# An antibody Fv against a Pseudomonas RelE/ParE family toxin

The binder covers an arginine-rich helical face and the neighboring strands of its target, a Pseudomonas RelE/ParE family toxin from a type II toxin-antitoxin system. VH reaches from the N-terminal strand across the helices, while VL covers the helical end of the site. Every structure and binding outcome here comes from prediction, and none is measured.

Target sequence: MRQVLFSALARDDLLQVARFIALDNPERARTFVGELRMQCARLIEQPNLGVSRDDCAKGLRMLPHGRYLIFYCLADDEIKVERVLHSARDIGRLFEKNSIDH

Starting Fv: VH: EVQLVQSGAEVKKPGESLKISCKGSGYTFTLFEIGWVRQMPGKGLEWMGIIYPGDSGTRYSPSFQGQVTISADKSITTAYLQWSSLKASDTAMYYCARVGPLKEYGYWGQGTLVTVSS VL: DIVMTQTPLSSPVTLGQPASISCRSSQSLVTSAASTYLSWLQQRPGQPPRLLIYDVSFRASGVPDRFSGSGAGTDFTLKISRVEAEDVGVYYCMQDVEYPPTFGGGTKVEIK

Here is the predicted structure of the unmutated complex.
């Protein structure tokens, strides 16, 4: 059965997203992170919903939501969300050091 | 509807083992952490520990480190709290709760009463 | 560990009158990101805990507006503007700013 889960970095990313939004609107921080989780859950039934980002790392896919990008990989029956990053970040540099991790 | 359903009450003797369960439903289990909380009879709430079921990563309160084992089986959306050797002082109500994005404990199980007596 | 001290221990209140519950932390709960992971829980007799307030002052879904939270630093307050019979129970503050999370000792609200 297919499972979706977060990397340790993705869990930290989500905490930072929540903290950033909560500076102005804690209720929106809660609901927006909930939306990000719902998008991740969609990957159970639609694992190829995101677009390929093999340019950043082999096997990497990306699903946008708002100004944030959900980066994930498929392996066997597992979908691992690797990062959740603001679209303004230098994405290419962030994944150079993780190429051996996929 | 998000629900956490815990296993039924237990009556045990000191030295026996026990594993109680907390089954989550109505949400994607591997996207949230589960915390465990103890309440001794007539007493307040005590935080025991937390698990992320996605990788089984756990952290324990210093007061409970080495006293219990927290685990999860994500294939059946269930978290567990386990003792290898119960003591009479383990007599308490035990709750599981789902941890939200602002570290809020918004959904609670109904509790499992564990009674340990000789 | 951060010690959370609640006062009063017991708060007998006449129906329709206000109640105020204090929670004091042994160290400041200020974070670099400004969120304060301070929650209030209600436990009615014979029931599991229920989330009332998160992030100091925000009501959880379904919580009546007679409940309000406030505070900063080391001092936090839960207020019930008009106590109703259904508000009988024990109230706990909880911090998750510093590991491990800790609870206050509880405040029993009862009708006199």
């Amino acid at each position: 059965m297919r499972q979706v889960l977060f990397s340790a970095l993705a869990r930290d990313d989500l905490l930072q997203v929540a903290r950033f939004i909560a500076l102005d609107n804690p209720e929106r921080a809660r609901t927006f992170v909930g939306e990000l989780r719902m998008q991740c859950a969609r990957l159970i039934e639609q694992p190829n919903l995101g677009v390929s980002r093999d340019d950043c790392a082999k096997g990497l896919r990306m699903l946008p939501h708002g100004r944030y990008l959900i980066f994930y990989c498929l392996a066997d029956d597992e979908i691992k969300v690797e990062r959740v990053l603001h679209s303004a970040r230098d994405i290419g540099r962030l994944f150079e050091k993780n190429s051996i991790d996929h | 509807e998000v629900q956490l359903v815990q296993s039924g009450a237990e009556v045990k003797k000191p030295g026996e083992s026990l594993k109680i369960s907390c089954k989550g439903s109505g949400y994607t289990f591997t996207l949230f952490e589960i915390g465990w909380v103890r309440q001794m009879p007539g007493k307040g709430l005590e935080w025991m520990g937390i698990i992320y079921p996605g990788d089984s990563g756990t952290r324990y309160s210093p007061s409970f480190q080495g006293q219990v084992t927290i685990s999860a089986d994500k294939s059946i959306t269930t978290a567990y709290l386990q003792w290898s050797s119960l003591k009479a002082s383990d007599t308490a109500m035990y709750y599981c709760a789902r941890v939200g994005p602002l570290k809020e404990y918004g959904y609670w199980g109904q509790g499992t009463l564990v009674t340990v007596s000789s | 560990d951060i010690v959370m001290t609640q006062t009063p221990l017991s708060s007998p209140v006449t129906l329709g009158q206000p109640a105020s519950i204090s929670c004091r932390s042994s160290q400041s709960l200020v974070t670099s990101a400004a969120s304060t992971y301070l929650s209030w829980l209600q436990q009615r007799p014979g029931q599991p805990p229920r989330l009332l307030i998160y992030d100091v002052s925000f009501r959880a879904s379904g919580v009546p507006d007679r409940f309000s939270g406030s505070g900063a630093g080391t001092d936090f307050t839960l207020k019930i503007s008009r106590v109703e019979a259904e508000d009988v129970g024990v109230y706990y503050c909880m911090q998750d700013v510093e590991y491990p999370p800790t609870f206050g000792g509880g405040t029993k609200v009862e009708i006199k």

Numbering is sequential along each chain. Binder residues carry a VH or VL label, and unlabeled residues belong to the target. Each mutant is built on, and compared with, the best design so far, called the parent sequence.

## 1. VH F32S and VH Y52R

VH Phe32 in CDR-H1 rests against target Arg37. VH Tyr52 in CDR-H2 touches Phe6 and Arg11 and hydrogen-bonds to the Phe6 backbone. For this mutant, the interface is predicted to be far worse.

No reliable binding pose emerges. Serine gives up aromatic surface and arginine brings positive charge near Arg11, so either could be responsible.

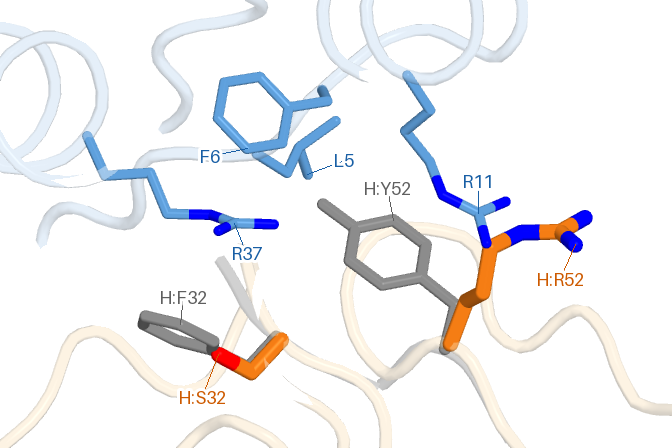
VH Y52R and VH F32S laid onto the parent pose near Leu5, Phe6, Arg11 and Arg37, with old side chains gray, new ones orange and target residues blue. The close-ups each come from a single predicted structure, whose polar contacts are dashed; the text goes by what most predictions agree on, which may be fewer bonds.

## 2. VH G57D

VH Gly57 in CDR-H2 has no consistent contact with the target. After G57D, the binder is predicted to bind tighter.

The aspartate forms a salt bridge with Arg11, already a partner of VH Glu33, and VH Thr30 gains contact with Leu5. Better charge complementarity around Arg11 probably explains the gain. The mutation joins the parent sequence.

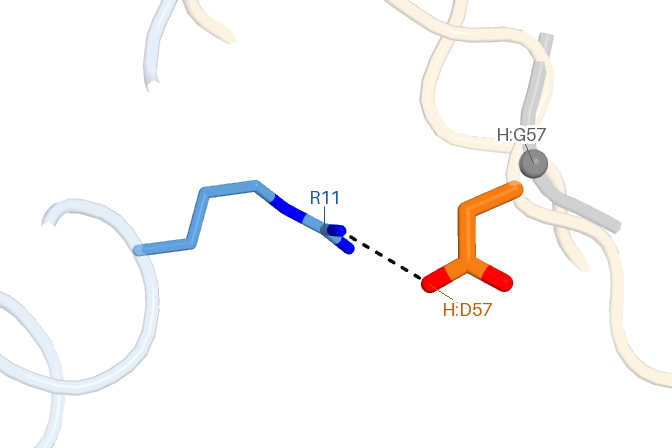
VH G57D beside target Arg11.

## 3. VH T30L and VL A33Q

VH Thr30 in CDR-H1 hydrogen-bonds to the Val4 backbone and touches Leu5, while VL Ala33 in CDR-L1 meets Arg19. The binder with both mutations is a far weaker predicted hit than the parent sequence.

Leucine lies along Gln3, Val4 and Leu5, and glutamine still meets Arg19. Elsewhere, VH Pro101 loses Arg30, and VH Leu102 and VL Asp55 lose Pro26. Leucine cannot replace threonine's hydrogen bond, a plausible cost, though the two mutations are not separated.

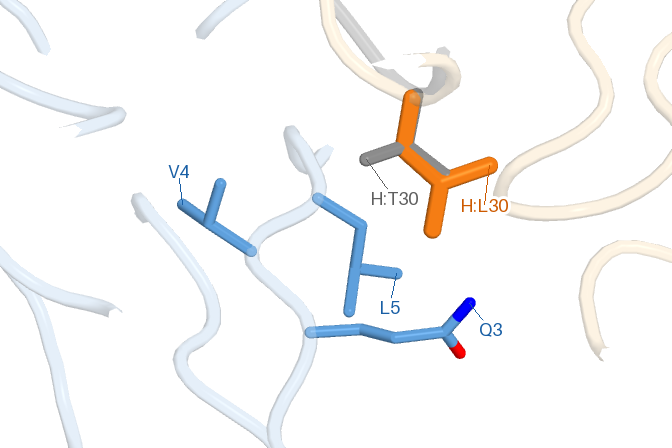
VH T30L beside target Gln3, Val4 and Leu5.

## 4. VH L102F

VH Leu102 in CDR-H3 sits among Ala18, Pro26, Ala29 and Arg30. Applied to the parent sequence, L102F strongly disfavors predicted binding.

Phenylalanine keeps these neighbors except Pro26, and VH Leu31 gains Ala41. However, Arg30 loses its salt bridge with VH Glu104 and its contact with VH Pro101, and VL Asp55 loses Pro26. The ring seems too bulky to fit without disturbing its surroundings.

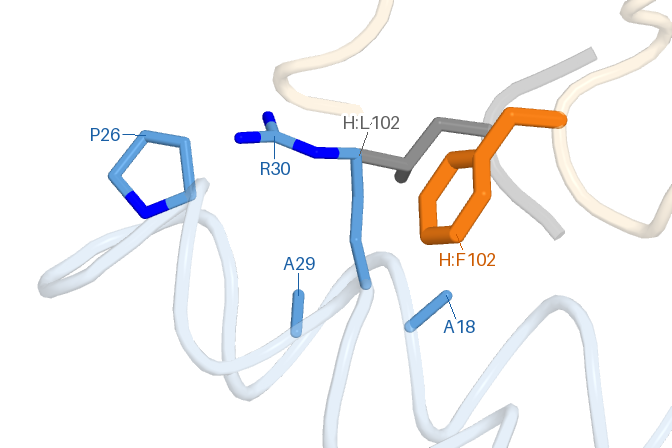
VH L102F among target Ala18, Pro26, Ala29 and Arg30.

## 5. VH L102D and VL A34R

VH Leu102 occupies the largely nonpolar patch around Ala18 and Ala29, and VL Ala34 in CDR-L1 touches Leu23. Bearing these mutations, the binder is expected to bind far less strongly.

The complex cannot be modelled with confidence. Both mutations put charge against nonpolar surface. Burying aspartate may be especially costly, but its share is unknown.

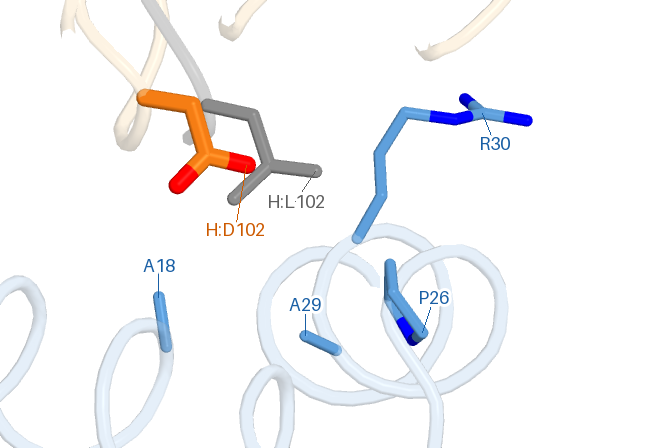
VH L102D with target Ala18, Pro26, Ala29 and Arg30.

## 6. VH T30L and VH Y52M

VH Thr30 and VH Tyr52 hydrogen-bond to the target strand's backbone at Val4 and Phe6, respectively. For this mutant, computed binding is far worse.

The Fv finds no dependable placement. Both hydroxyl groups are gone, which suggests that hydrophobic side chains alone do not satisfy this strand's exposed backbone.

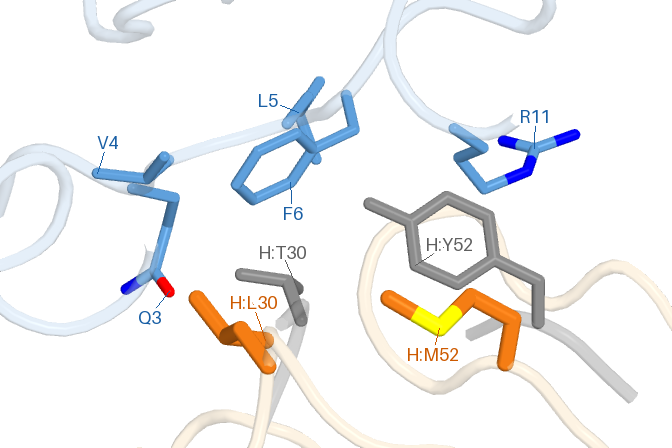
VH Y52M and VH T30L near target Gln3, Val4, Leu5, Phe6 and Arg11.

## 7. VH T30R and VL A33L

VH Thr30 engages Val4 and Leu5, and VL Ala33 lies against Arg19. After these mutations, the binder is predicted to bind much more loosely.

The pose is too uncertain to assign contacts. A long, charged arginine probably cannot reproduce threonine's close approach to the backbone, although the leucine may also contribute.

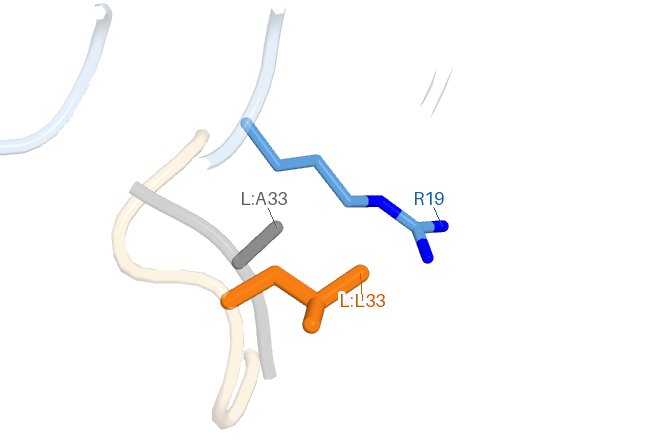
VL A33L laid onto the parent pose beside target Arg19.

## 8. VH L31Q and VL Y37V

VH Leu31 in CDR-H1 contacts Val4, Phe6 and Arg37, and its backbone hydrogen-bonds to Arg37. VL Tyr37 in CDR-L1 grazes Leu15 and Arg19. This mutant is a far weaker computed hit than the parent sequence.

Glutamine adds a hydrogen bond to the Arg37 backbone but loses Val4, and valine makes no lasting contact. VH Lys74 gains Leu5 and VL Ser35 gains Arg19, while VH Leu102 and VL Asp55 lose Pro26. Lost nonpolar packing at either mutated site may outweigh the additions.

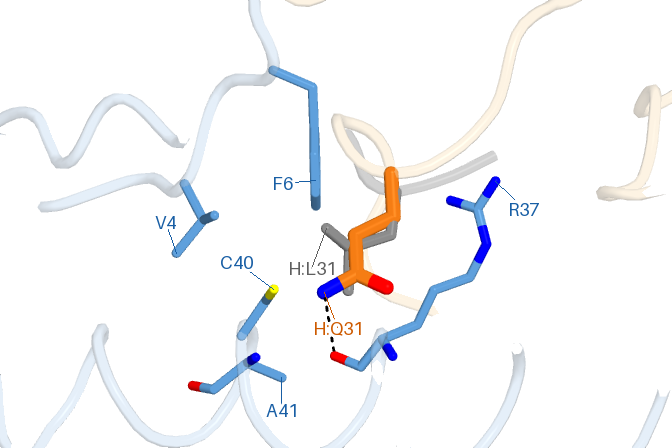
VH L31Q among target Val4, Phe6, Arg37, Cys40 and Ala41.

## 9. VL A34G and VL F58Y

VL Ala34 touches Leu23, and VL Phe58 in CDR-L2 rests on Pro26. Applied to the parent sequence, the pair favors predicted binding.

Glycine only brushes Arg19 and Leu23, while tyrosine keeps a ring on Pro26. These contacts do not clearly explain the gain, and neither mutation can be credited alone. Both are carried forward.

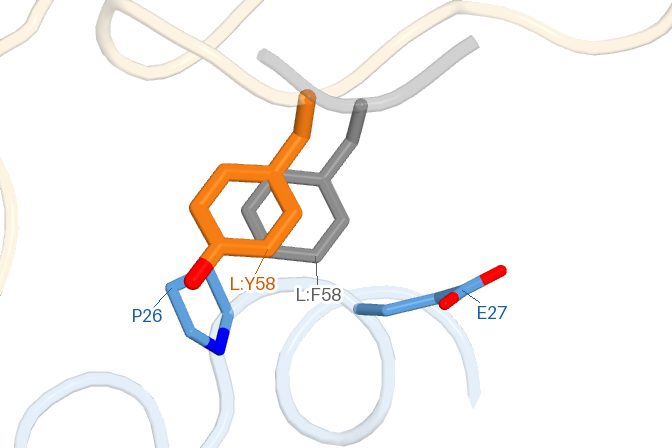
VL F58Y beside target Pro26 and Glu27.

## 10. VH T28V and VL A33Y

VH Thr28 in CDR-H1 skims Val4, Ala41 and Ile44, and VL Ala33 now has only marginal contact with Arg19 and Leu23. Bearing these mutations, the binder is expected to bind more strongly.

Valine settles against Ile44 and tyrosine against Arg19. Swapping a hydroxyl for a methyl suits an isoleucine neighbor, and aromatic rings lie well along arginine, so either may help. Both enter the parent sequence.

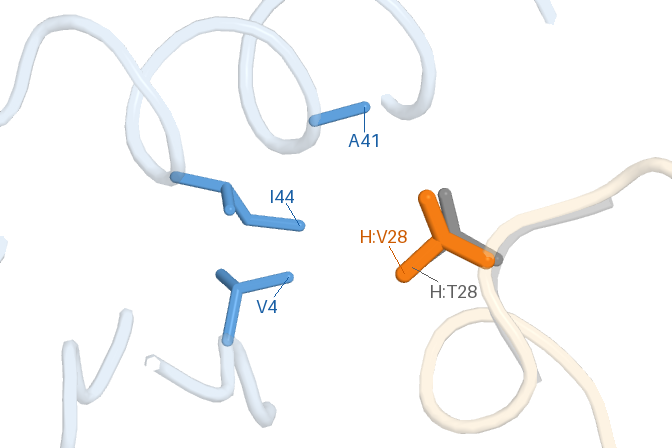
VH T28V near target Val4, Ala41 and Ile44.

## 11. VL G34K and VL D55M

VL Gly34 just reaches Leu23, and VL Asp55 in CDR-L2 contacts Pro26. For this mutant, predicted binding is about the same.

Lysine leans on Leu23 and methionine keeps Pro26. VH Leu102 gains Ala18 and Ala29, while VH Thr30 loses Leu5. The Pro26 contact apparently does not need a negative charge. The parent sequence is unchanged.

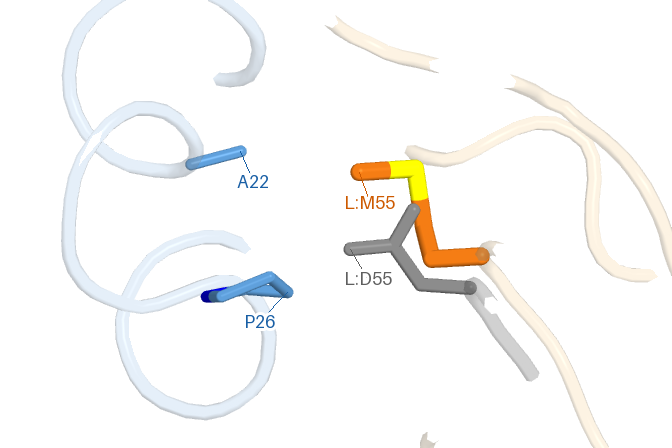
VL D55M near target Ala22 and Pro26.

## 12. VH G54K and VL Y58R

VH Gly54 in CDR-H2 lightly touches Leu5, and VL Tyr58 covers Pro26 and Glu27. After these mutations, the binder is predicted to bind much more loosely.

No trustworthy complex results. Lysine may crowd the target strand, or arginine may poorly replace a ring on proline, despite the nearby Glu27.

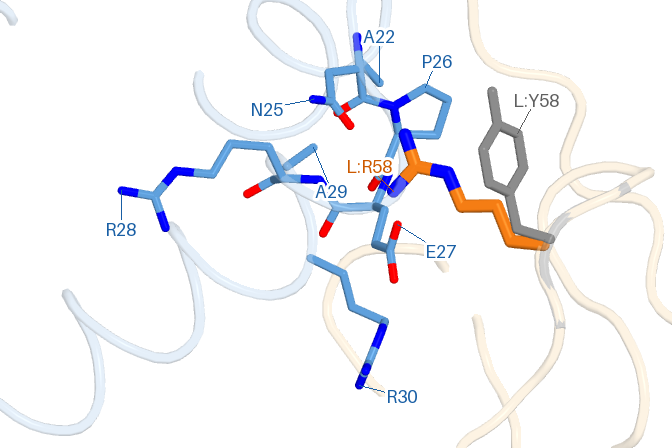
VL Y58R laid onto the parent pose near target Pro26, Glu27, Arg28 and Arg30.

## 13. VH Y52N and VH D55E

VH Tyr52 engages Phe6 and Arg11, while VH Asp55, also in CDR-H2, only grazes Arg11. The binder with both mutations is a far weaker predicted hit than the parent sequence.

Its placement is unresolved. Asparagine can form hydrogen bonds, but it lacks the ring and is probably too short to reach the Phe6 backbone. This mutant alone cannot apportion the loss.

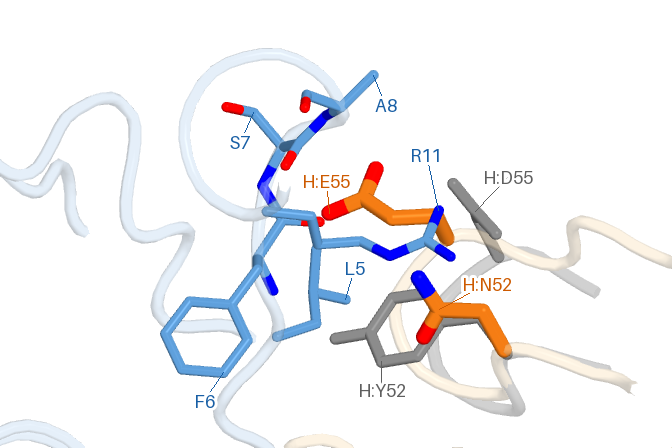
VH D55E and VH Y52N laid onto the parent pose near target Leu5, Phe6, Ser7, Ala8 and Arg11.

## 14. VH E33R and VH Y52W

VH Glu33 in CDR-H1 forms a salt bridge with Arg11, and VH Tyr52 lies against that arginine and Phe6. Applied to the parent sequence, the pair strongly disfavors computed binding.

The model offers no secure pose. The reversed charge probably repels Arg11, and tryptophan, though aromatic, is larger than tyrosine and lacks its hydroxyl. Either could account for the loss.

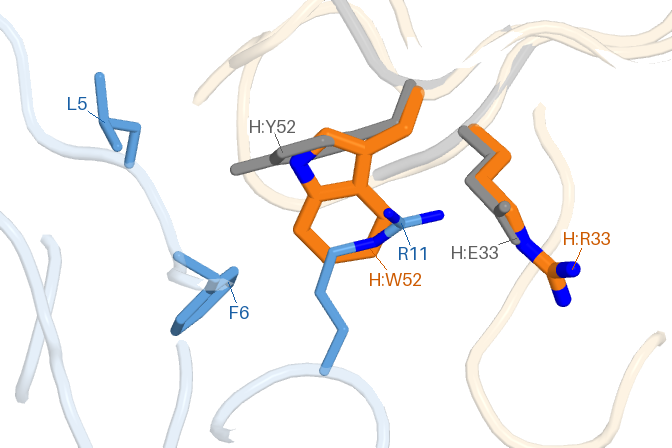
VH Y52W and VH E33R laid onto the parent pose near target Leu5, Phe6 and Arg11.

## 15. VH G54L

VH Gly54 makes only glancing contact with Leu5. Bearing G54L, the binder is expected to bind far less strongly.

The pose becomes unreliable after this single change. The loop may need glycine's backbone freedom or lack room for a large side chain. Both readings also fit the earlier mutant containing VH G54K.

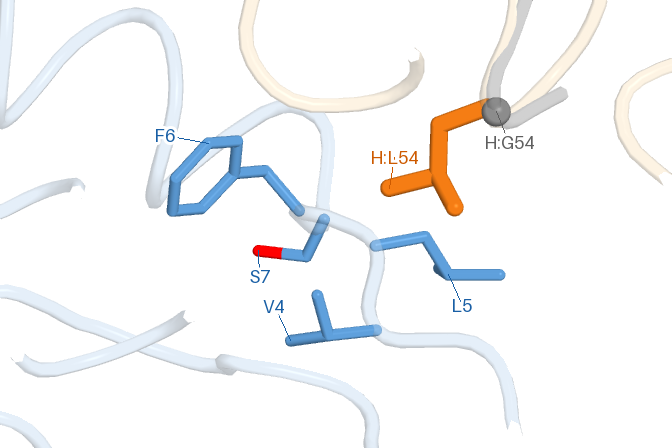
VH G54L laid onto the parent pose beside target Val4, Leu5, Phe6 and Ser7.

## 16. VH D55E

VH Asp55 sits at the limit of contact with Arg11. For the D55E mutant, predicted binding is essentially unchanged.

Glutamate touches Leu5 and forms salt bridges with Arg11 and Lys80, and VH Leu102 gains Ala18. However, VH Glu33 loses its bridge to Arg11, and framework VH Lys74 loses its backbone hydrogen bond to Gln3, so gains and losses may cancel. The result points to VH Y52N as the likely problem in mutant 13. The parent sequence keeps aspartate.

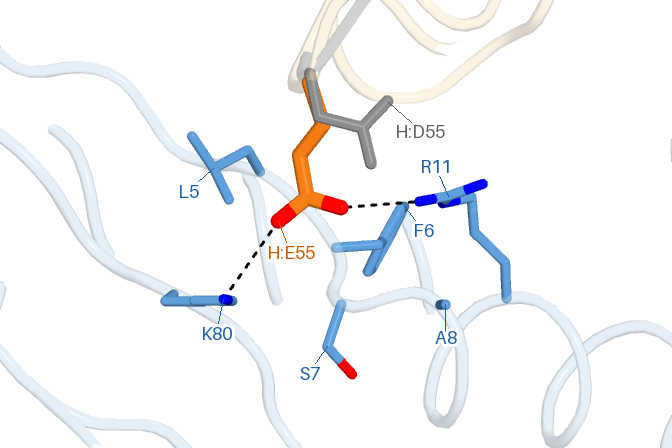
VH D55E near target Leu5, Arg11 and Lys80.

## 17. VH F32G

VH Phe32 lays its ring against Arg37. After F32G, the binder is predicted to bind much more loosely.

Glycine holds no stable contact and the pose shifts. VH Thr30 loses Leu5, and VH Lys74 loses its backbone hydrogen bond to Gln3. The ring probably helps position VH along the strand, consistent with the earlier mutant containing VH F32S.

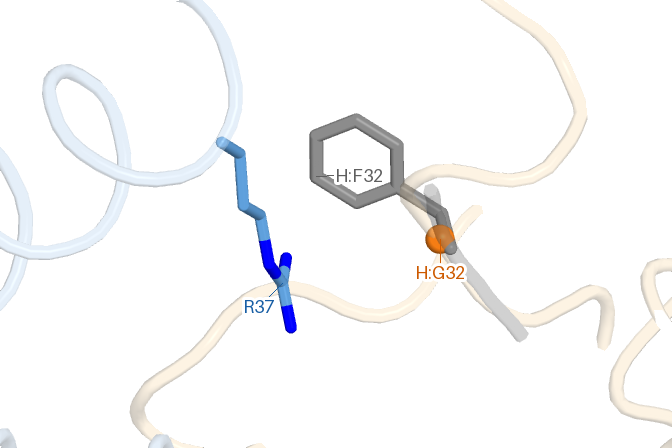
VH F32G beside target Arg37.

## 18. VH E104Q and VL Y58S

VH Glu104 in CDR-H3 lies against Arg30 and forms a salt bridge with it, while VL Tyr58 covers Pro26 and Glu27. This mutant is a weaker predicted hit than the parent sequence.

Glutamine only brushes Arg30 and serine has no persistent contact, though framework VL Tyr54 gains a hydrogen bond to Arg30. The missing charge, the missing ring or both probably explain the decline. Neither mutation is kept.

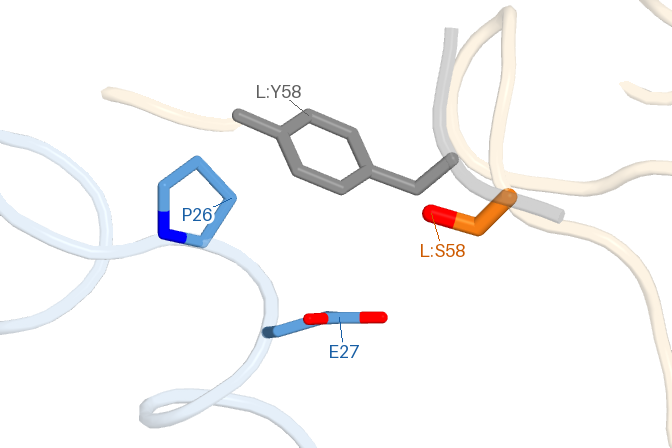
VL Y58S near target Pro26 and Glu27.

## The best design and what this target wants

The best design is mutant 10, which carries VH T28V and G57D with VL A33Y, A34G and F58Y. Its interface is modelled with confidence, and its predicted binding is far better than that of the starting Fv.

Final Fv: VH: EVQLVQSGAEVKKPGESLKISCKGSGYVFTLFEIGWVRQMPGKGLEWMGIIYPGDSDTRYSPSFQGQVTISADKSITTAYLQWSSLKASDTAMYYCARVGPLKEYGYWGQGTLVTVSS VL: DIVMTQTPLSSPVTLGQPASISCRSSQSLVTSYGSTYLSWLQQRPGQPPRLLIYDVSYRASGVPDRFSGSGAGTDFTLKISRVEAEDVGVYYCMQDVEYPPTFGGGTKVEIK

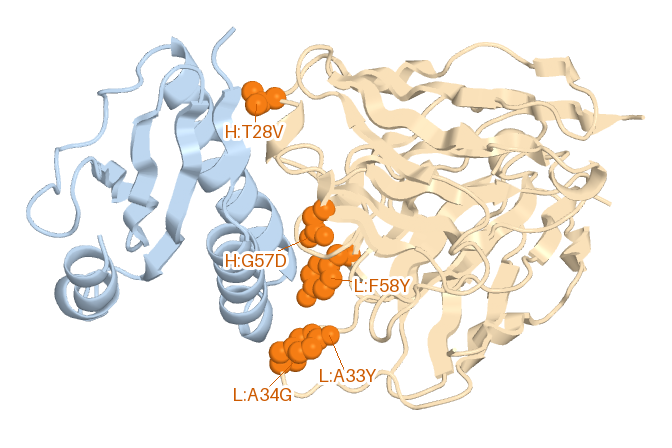
The whole final complex, with the target pale blue, the binder pale orange and side chains that differ from the start as orange spheres.

Along the target strand, the predictions favor hydroxyl-bearing side chains that reach the backbone: VH Thr30 at Val4 and VH Tyr52 at Phe6, though both are varied only in paired mutations. Beside them, VH Gly54 is best left as glycine.

At the target's arginines, the predictions favor acidic partners and broad packing surfaces. VH Glu33 and VH Asp57 pair with Arg11, and VH Glu104 with Arg30. VH Leu31 and VH Phe32 lie against Arg37, while VL Tyr33 and VL Tyr37 engage Arg19. The nonpolar patches suit VH Val28 at Ile44, and VH Leu102 and a VL Tyr58 ring at Pro26.

The predictions argue against added bulk at VH positions 54 and 102 and against removing the VH Phe32 ring. With less certainty, they disfavor positive charge facing Arg11 and charge in place of VH Leu102. A new salt bridge that displaces an existing one may bring no predicted gain, so each mutation is best judged across the whole interface.